Researcher: The target is a DUF2095 domain-containing protein from a Candidatus Bathyarchaeota archaeon: MSKNGFMEFLESEAKKKPLKVEGRVNKKEVLKEAKLLANRITEEDVELIRNLWEDRDYDVIAIVLRKYGLEFKGIVYTEKLIKEFLRIVKKPEDS

The starting binder is this nanobody: DVQLQASGGGSVQAGGSLRLSCVASQNVSIFQAMGWYRQVPGSQRERVALIIDPDTVYAGSVEGRFTISRDNAKNSIYLQMNNLKPEDSAVYYCRANRRRFYWGQGTQVTVSS

The two are predicted to dock like this:
């Protein structure tokens, strides 16, 4: 039981930095989720993610991802996910 | 051509309140995200509060004390700051996102102990 477990989780995530060397993430899973996101996301939110990515605002990026049914799986995973996603949507759609 | 104009800063004693306003030159409903950031000299600008519909997000240090709100009729967002502490002293900036981020000019908030 954890009355403040959610707050402890948030504080832990806020203190994390990308470390120099991390274990590898599953590239097939990253690509699969990046394609799912690209298929679900609105054009407006693509641009929002691009802007948040420029600022490395990971906690707001996580909120946008949850809107589309993708759970936050850590900063390193999310970096790879967003990099793959942005590569997939690199060519802008007409808006 | 989005222009943002922030106001409402000032000096106040600890425990006091201030309300910041940010008026946009366009209807605030067009922005995917709007919010407030603050910066202390020598530090990076930090997010204080953000509206990203249907959610609001607050920095942990201000949660429960600050409230962000939007008034579409006045093309404005507000930051109600209650129970102010000296560590809340900073220059406050509003920001809005539509295709890119737009920043307002800063407004100084100074909280004396």
């Amino acid at each position: 039981m954890s009355k403040n477990g959610f707050m402890e989780f948030l504080e832990s995530e806020a203190k994390k930095k990308p470390l120099k060397v991390e274990g590898r993430v599953n590239k097939k899973e990253v690509l699969k989720e990046a394609k799912l996101l690209a298929n679900r996301i609105t054009e407006e939110d693509v641009e929002l993610i691009r802007n948040l990515w420029e600022d490395r605002d990971y906690d707001v990026i996580a909120i946008v991802l949850r809107k589309y049914g993708l759970e936050f799986k850590g900063i390193v995973y999310t970096e790879k996910l967003i990099k793959e996603f942005l590569r997939i949507v690199k060519k802008p759609e007409d808006s | 051509d989005v222009q943002l104009q922030a106001s409402g800063g000032g000096s106040v004693q600890a425990g006091g309140s201030l309300r910041l306003s940010c008026v946009a030159s366009q209807n605030v409903s067009i922005f995917q995200a709007m919010g407030w950031y603050r910066q202390v000299p020598g530090s990076q600008r930090e997010r204080v509060a953000l509206i990203i519909d249907p959610d609001t997000v607050y920095a942990g240090s201000v949660e429960g004390r600050f409230t962000i709100s939007r008034d579409n009729a006045k093309n404005s967002i507000y930051l109600q700051m209650n129970n102010l502490k000296p560590e809340d002293s900073a220059v406050y900036y509003c920001r809005a996102n539509r295709r890119r981020f737009y920043w307002g000019q800063g407004t100084q908030v100074t909280v004396s102990s």

What is the site like?

Modeller: It is mostly helical. The target offers nonpolar side chains such as Phe6, Phe9, Leu48, Leu52, Val60, Ile63 and Val64, among polar and charged ones such as Glu44, Asp45, Glu47, Asn51, Arg66 and Lys67. Every structure and binding outcome here is computed, not measured. Changes are always to the nanobody, and numbering runs sequentially along each chain, without an antibody scheme.

Researcher: What's the binding verdict on glutamine 32 to histidine in CDR1, with asparagine 97 to tyrosine in CDR3?

Modeller: Unfavorable: weaker predicted binding than the start. Neither design settles into a reliable position on the target, so contacts cannot explain the difference. The start remains the incumbent.

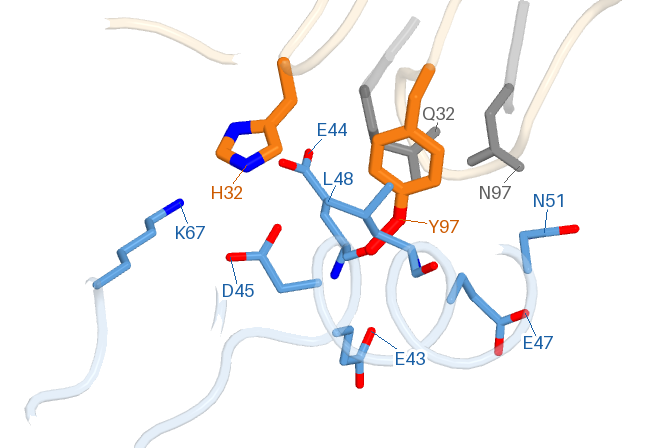
Glutamine 32 to histidine and asparagine 97 to tyrosine near target Glu44, Leu48 and Asn51, with old side chains gray, new ones orange and target residues blue. The close-ups each come from a single predicted structure, whose polar contacts are dashed; the description keeps to bonds found in a majority of the models.

Researcher: Does leucine 50 to isoleucine in CDR2, with arginine 95 to tyrosine in CDR3, make a stronger binder or a weaker one?

Modeller: A weaker one, by prediction. The placement is still uncertain, leaving no structural explanation, and both changes are dropped.

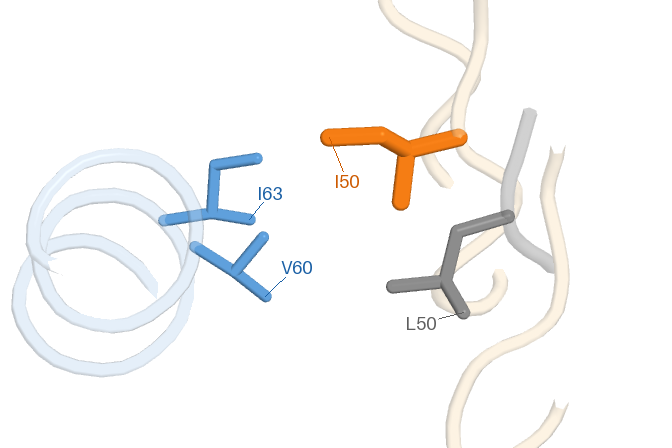
Leucine 50 to isoleucine, with target Val60 and Ile63.

Researcher: Is aspartate 55 to threonine in CDR2, with asparagine 97 to phenylalanine, an improvement or a regression?

Modeller: A predicted improvement, and this variant becomes the incumbent. The nanobody now has a well-defined position, with its Thr55 against target Ile63 and its Phe97 against target Glu47, Leu48 and Asn51. Threonine's methyl group and phenylalanine's ring plausibly suit these partly nonpolar surfaces better than the old polar groups, though the credit cannot be divided.

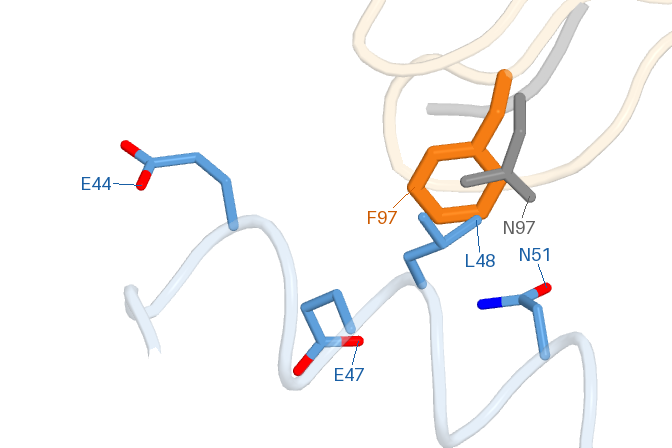
Asparagine 97 to phenylalanine near target Glu47, Leu48 and Asn51, with the earlier binder superimposed on the variant's pose.

Researcher: Is aspartate 53 to glutamate, in CDR2, better, worse or the same for binding?

Modeller: About the same in the prediction, so the incumbent stays. The aspartate only grazes target Lys67, and the longer glutamate finds no lasting partner. That fleeting contact appears to matter little.

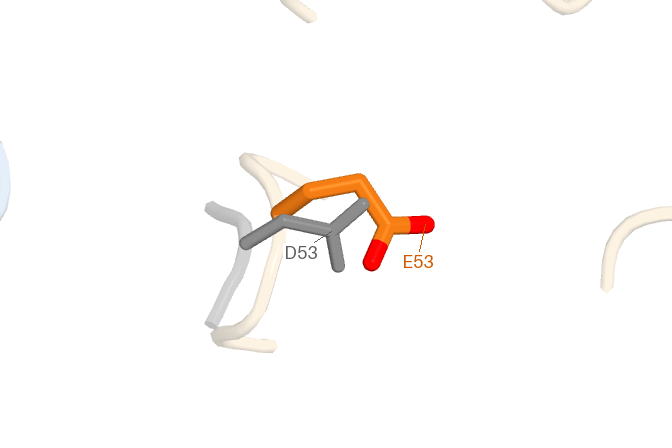
Aspartate 53 to glutamate, with no target residue near enough to show.

Researcher: Glutamine 32 to tyrosine with aspartate 53 to arginine: good idea or bad idea?

Modeller: Bad idea; predicted binding drops, and neither is kept. The nanobody's Gln32 lies against target Glu44 and hydrogen-bonds to its backbone, whereas the variant has no dependable placement. The ring may fit poorly, or the arginine may repel target Lys67.

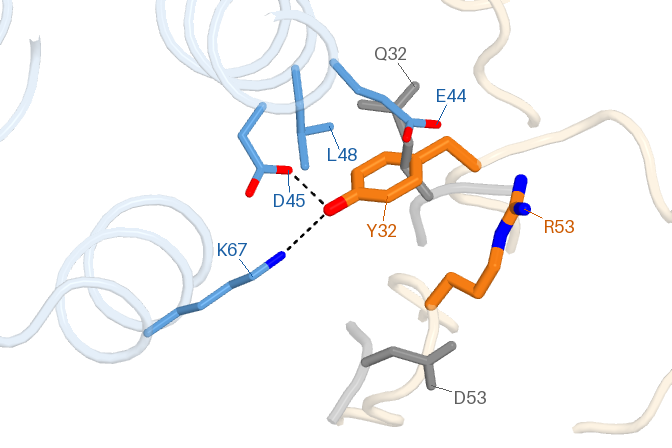
Glutamine 32 to tyrosine and aspartate 53 to arginine, with target Glu44, Asp45, Leu48 and Lys67.

Researcher: Does arginine 100 to lysine, in CDR3, damage binding?

Modeller: It doesn't; predicted binding is stable, although the nanobody shifts. Both positive side chains merely brush target Asn51, so little seems to be at stake. The incumbent keeps arginine.

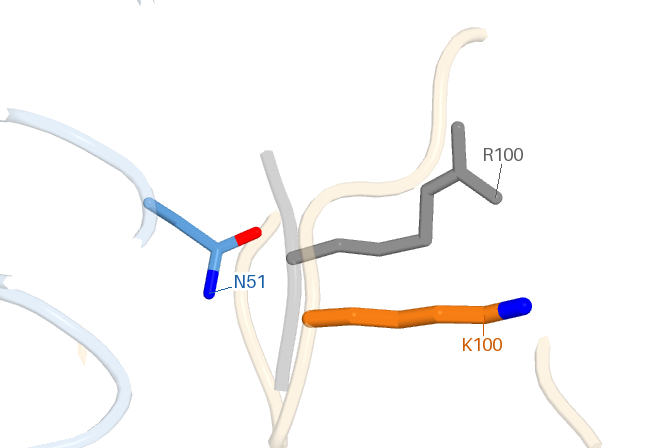
Arginine 100 to lysine, with target Asn51.

Researcher: What's the verdict on glutamine 32 to methionine, with isoleucine 52 to methionine in CDR2?

Modeller: Unfavorable: binding is expected to weaken, so the incumbent stands. Its Gln32 hydrogen-bonds to target Glu44 and its Ile52 rests on target Val60, but the variant's position is uncertain. Methionine lacks glutamine's amide and is more flexible than isoleucine, and either difference could matter.

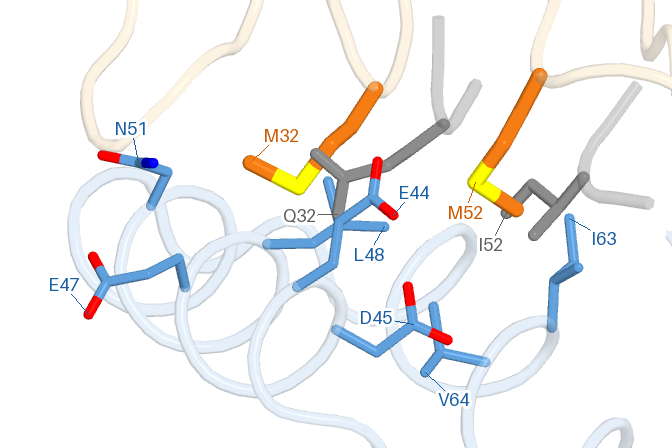
Glutamine 32 and isoleucine 52, each to methionine, with target residues including Glu44, Leu48, Ile63 and Val64.

Researcher: Is a variant with leucine 50 to phenylalanine and arginine 95 to leucine stronger or weaker?

Modeller: Much weaker, as modelled, and it is discarded. In the incumbent, Leu50 meets target Val60, and Arg95 forms salt bridges with target Asp55 and Asp57. The variant cannot be placed reliably. Leucine cannot pair with those acids, and the ring may crowd Val60, but their effects are inseparable here.

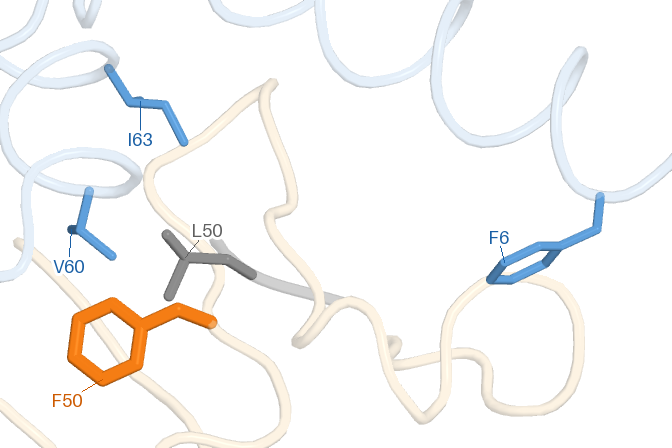
Leucine 50 to phenylalanine, with target Phe6, Val60 and Ile63.

Researcher: Improvement or regression for phenylalanine 97 to valine with phenylalanine 101 to serine, both in CDR3?

Modeller: A predicted regression, so both rings stay. Together they cover target Glu47, Leu48, Asn51 and Leu52. With the smaller side chains the binding position is no longer clear, probably because they bury too little of that helix.

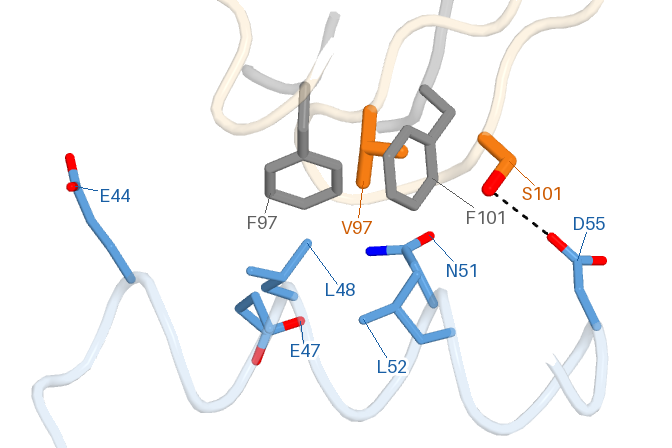
Phenylalanine 97 to valine and phenylalanine 101 to serine, with target residues including Glu47, Leu48, Asn51 and Leu52.

Researcher: Is tyrosine 58 to leucine, in CDR2, better, worse or the same?

Modeller: Essentially the same by computation, and it isn't adopted. Neither side chain keeps in touch with the target.

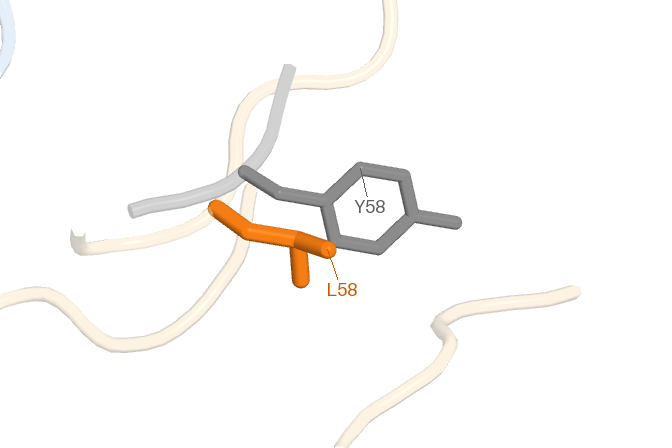
Tyrosine 58 to leucine, with no target residue close enough to draw.

Researcher: Alanine 33 to leucine in CDR1, plus isoleucine 52 to tyrosine: good idea or bad?

Modeller: Good idea; predicted affinity rises sharply, making this the incumbent. The nanobody's Ala33 has no steady partner, while Leu33 reaches target Leu48. Tyr52 trades isoleucine's contact with target Val60 for Leu48, Ile63, Val64, Lys67 and Asp45, hydrogen-bonding to the last. Both may bury more nonpolar surface, and this variant alone cannot say which helps.

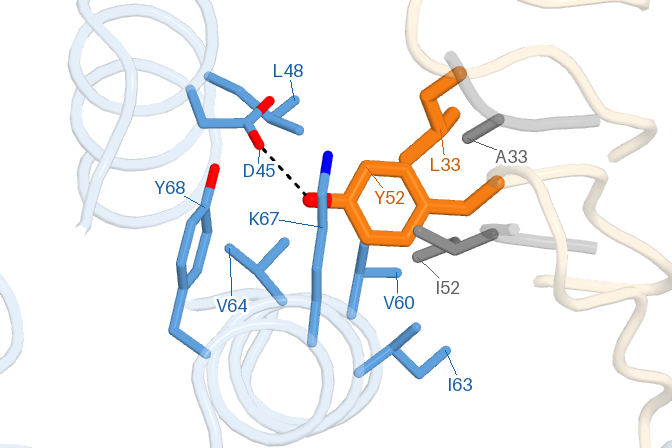
Alanine 33 to leucine and isoleucine 52 to tyrosine, with target residues including Asp45, Leu48, Ile63, Val64 and Lys67.

Researcher: Does tyrosine 58 to isoleucine damage binding?

Modeller: It doesn't; computed binding holds steady. The nanobody moves, but position 58 still has no lasting target contact, which fits the leucine result. Tyrosine stays.

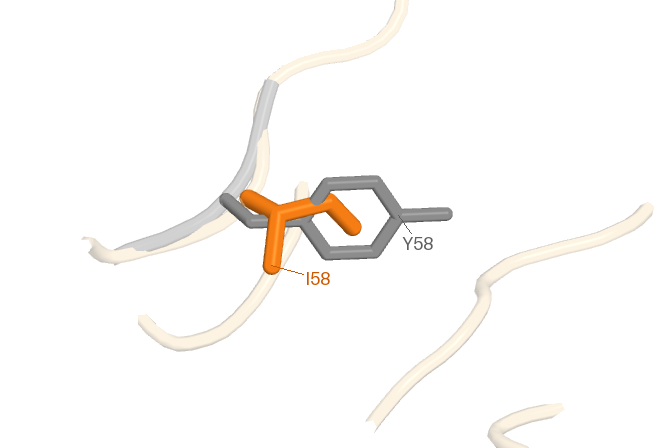
Tyrosine 58 to isoleucine, with the earlier binder overlaid on the variant's pose and no target residue in range.

Researcher: What's the verdict on threonine 56 to glutamine in CDR2, with phenylalanine 101 to glycine?

Modeller: Unfavorable: weaker modelled binding, and the incumbent stands. Gln56 only skims target Lys3, where threonine has no steady contact. Glycine gives up the ring's hold on target Leu48, Asn51 and Leu52, and the nanobody shifts. Its Gln32 and Phe97 pick up target Leu48 and Leu52 respectively, and its Leu33 moves from Leu48 to Val60. Meanwhile its Leu50 leaves Val60 and its Tyr52 loses the bond to Asp45. The missing ring is the likelier cause, though it isn't isolated.

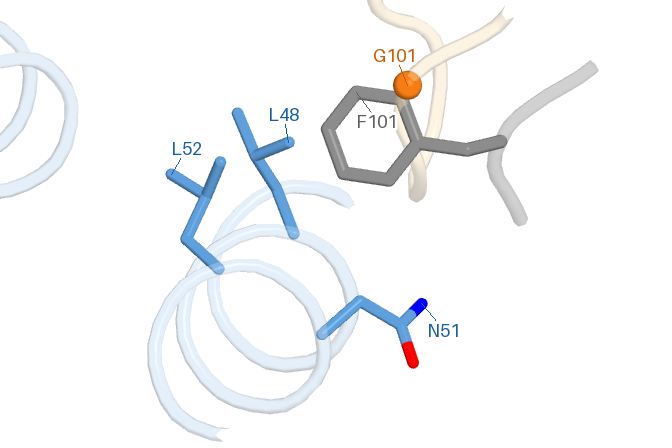
Phenylalanine 101 to glycine, with target Leu48, Asn51 and Leu52.

Researcher: Does glutamine 32 to lysine give a stronger binder or a weaker one?

Modeller: Neither; it is predicted to bind equivalently, so glutamine stays. Lysine still lies against target Glu44, and swaps hydrogen bonds to that residue's backbone and to Asp45 for a salt bridge with Asp45. It also brings positive charge near target Lys67, and the nanobody's Tyr52 stops nestling against Asp45. Gains and losses may cancel.

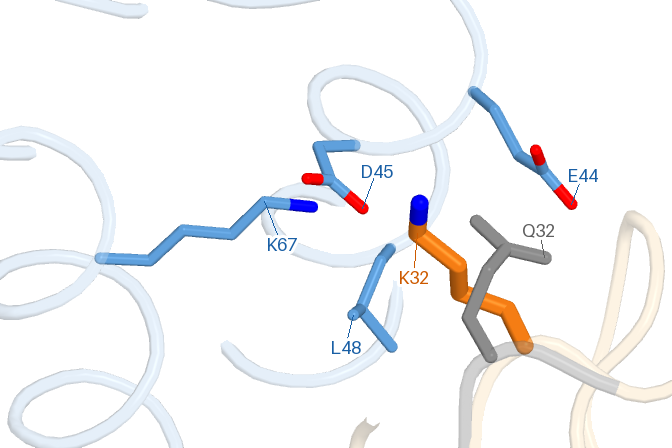
Glutamine 32 to lysine, with target Glu44, Asp45, Leu48 and Lys67.

Researcher: Is phenylalanine 101 to tryptophan an improvement or a regression?

Modeller: A predicted regression, so phenylalanine stays. It sits against target Leu48, Asn51 and Leu52, whereas tryptophan only brushes Asn51, Leu52 and Asp55. The nanobody's Tyr52 gains a hydrogen bond to target Lys67 but fits less closely against Asp45. The larger ring apparently cannot seat itself, suggesting that position 101 needs the right shape as well as bulk.

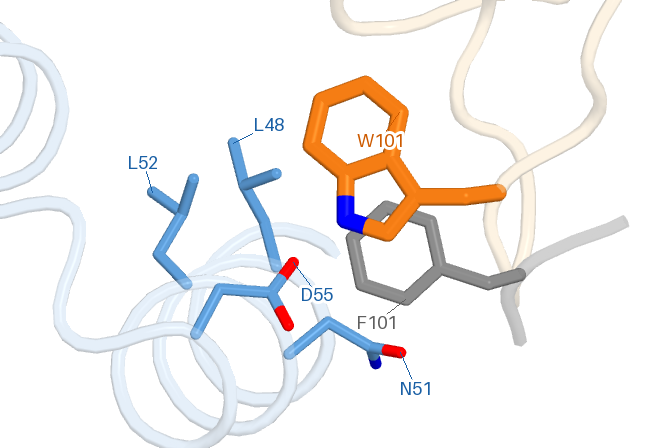
Phenylalanine 101 to tryptophan, with target Leu48, Asn51, Leu52 and Asp55.

Researcher: Is tyrosine 52 to isoleucine, the starting residue, better, worse or the same?

Modeller: Better, by prediction, and it becomes the incumbent. Isoleucine keeps target Ile63 and Val64 but gives up Asp45, Leu48 and Lys67, and the nanobody's Gln32 loses its bond to the Glu44 backbone. In exchange, the nanobody's Thr55 and Val57 reach target Phe9, and Thr55 hydrogen-bonds to target Arg66. The smaller residue may let CDR2 settle closer.

This variant also differs from the incumbent that preceded the tyrosine only at position 33. That credits the large predicted gain to Leu33, despite tyrosine's broader contacts.

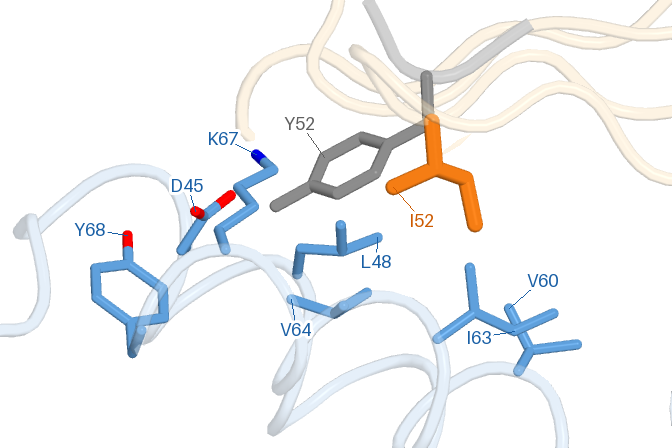
Tyrosine 52 to isoleucine, with target residues including Asp45, Leu48, Ile63, Val64 and Lys67.

Researcher: Which design comes out best overall?

Modeller: That one, which carries alanine 33 to leucine, aspartate 55 to threonine and asparagine 97 to phenylalanine. It is predicted to bind far better than the start, with a confidently modelled interface. Its sequence is: DVQLQASGGGSVQAGGSLRLSCVASQNVSIFQLMGWYRQVPGSQRERVALIIDPTTVYAGSVEGRFTISRDNAKNSIYLQMNNLKPEDSAVYYCRAFRRRFYWGQGTQVTVSS

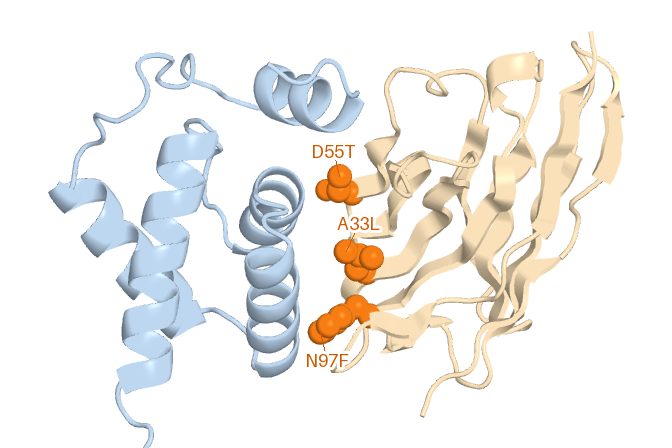
The whole final complex, with the target pale blue, the nanobody pale orange and side chains that differ from the start as orange spheres.

Researcher: What does this target want from a binder?

Modeller: The predictions favor well-fitted nonpolar side chains over two neighboring surfaces. On one, the nanobody needs an aliphatic residue like Leu33 to reach target Leu48, with Phe97 covering target Glu47, Leu48 and Asn51, and Phe101 covering Asn51 and Leu52. On the other, the nanobody's compact Leu50, Ile52, Thr55 and Val57 spread across target Phe6, Phe9, Val60, Ile63 and Val64.

Polar groups complete the rim. The nanobody's Thr55 hydrogen-bonds to target Arg66, and its framework Arg47 pairs with target Asp59 while lying against Phe6 and Val60. Its Gln32 and Arg99 rest on target Glu44 and Glu47 respectively. Conservative changes at nanobody positions 53 and 100, or aliphatic ones at 58, make little predicted difference.

The predictions argue against tyrosine at nanobody position 52 and tryptophan at 101. Less certainly, since these changes come in pairs, they discourage shrinking the CDR3 rings, disturbing Leu50 and Arg95 together, and putting a ring or methionine at position 32.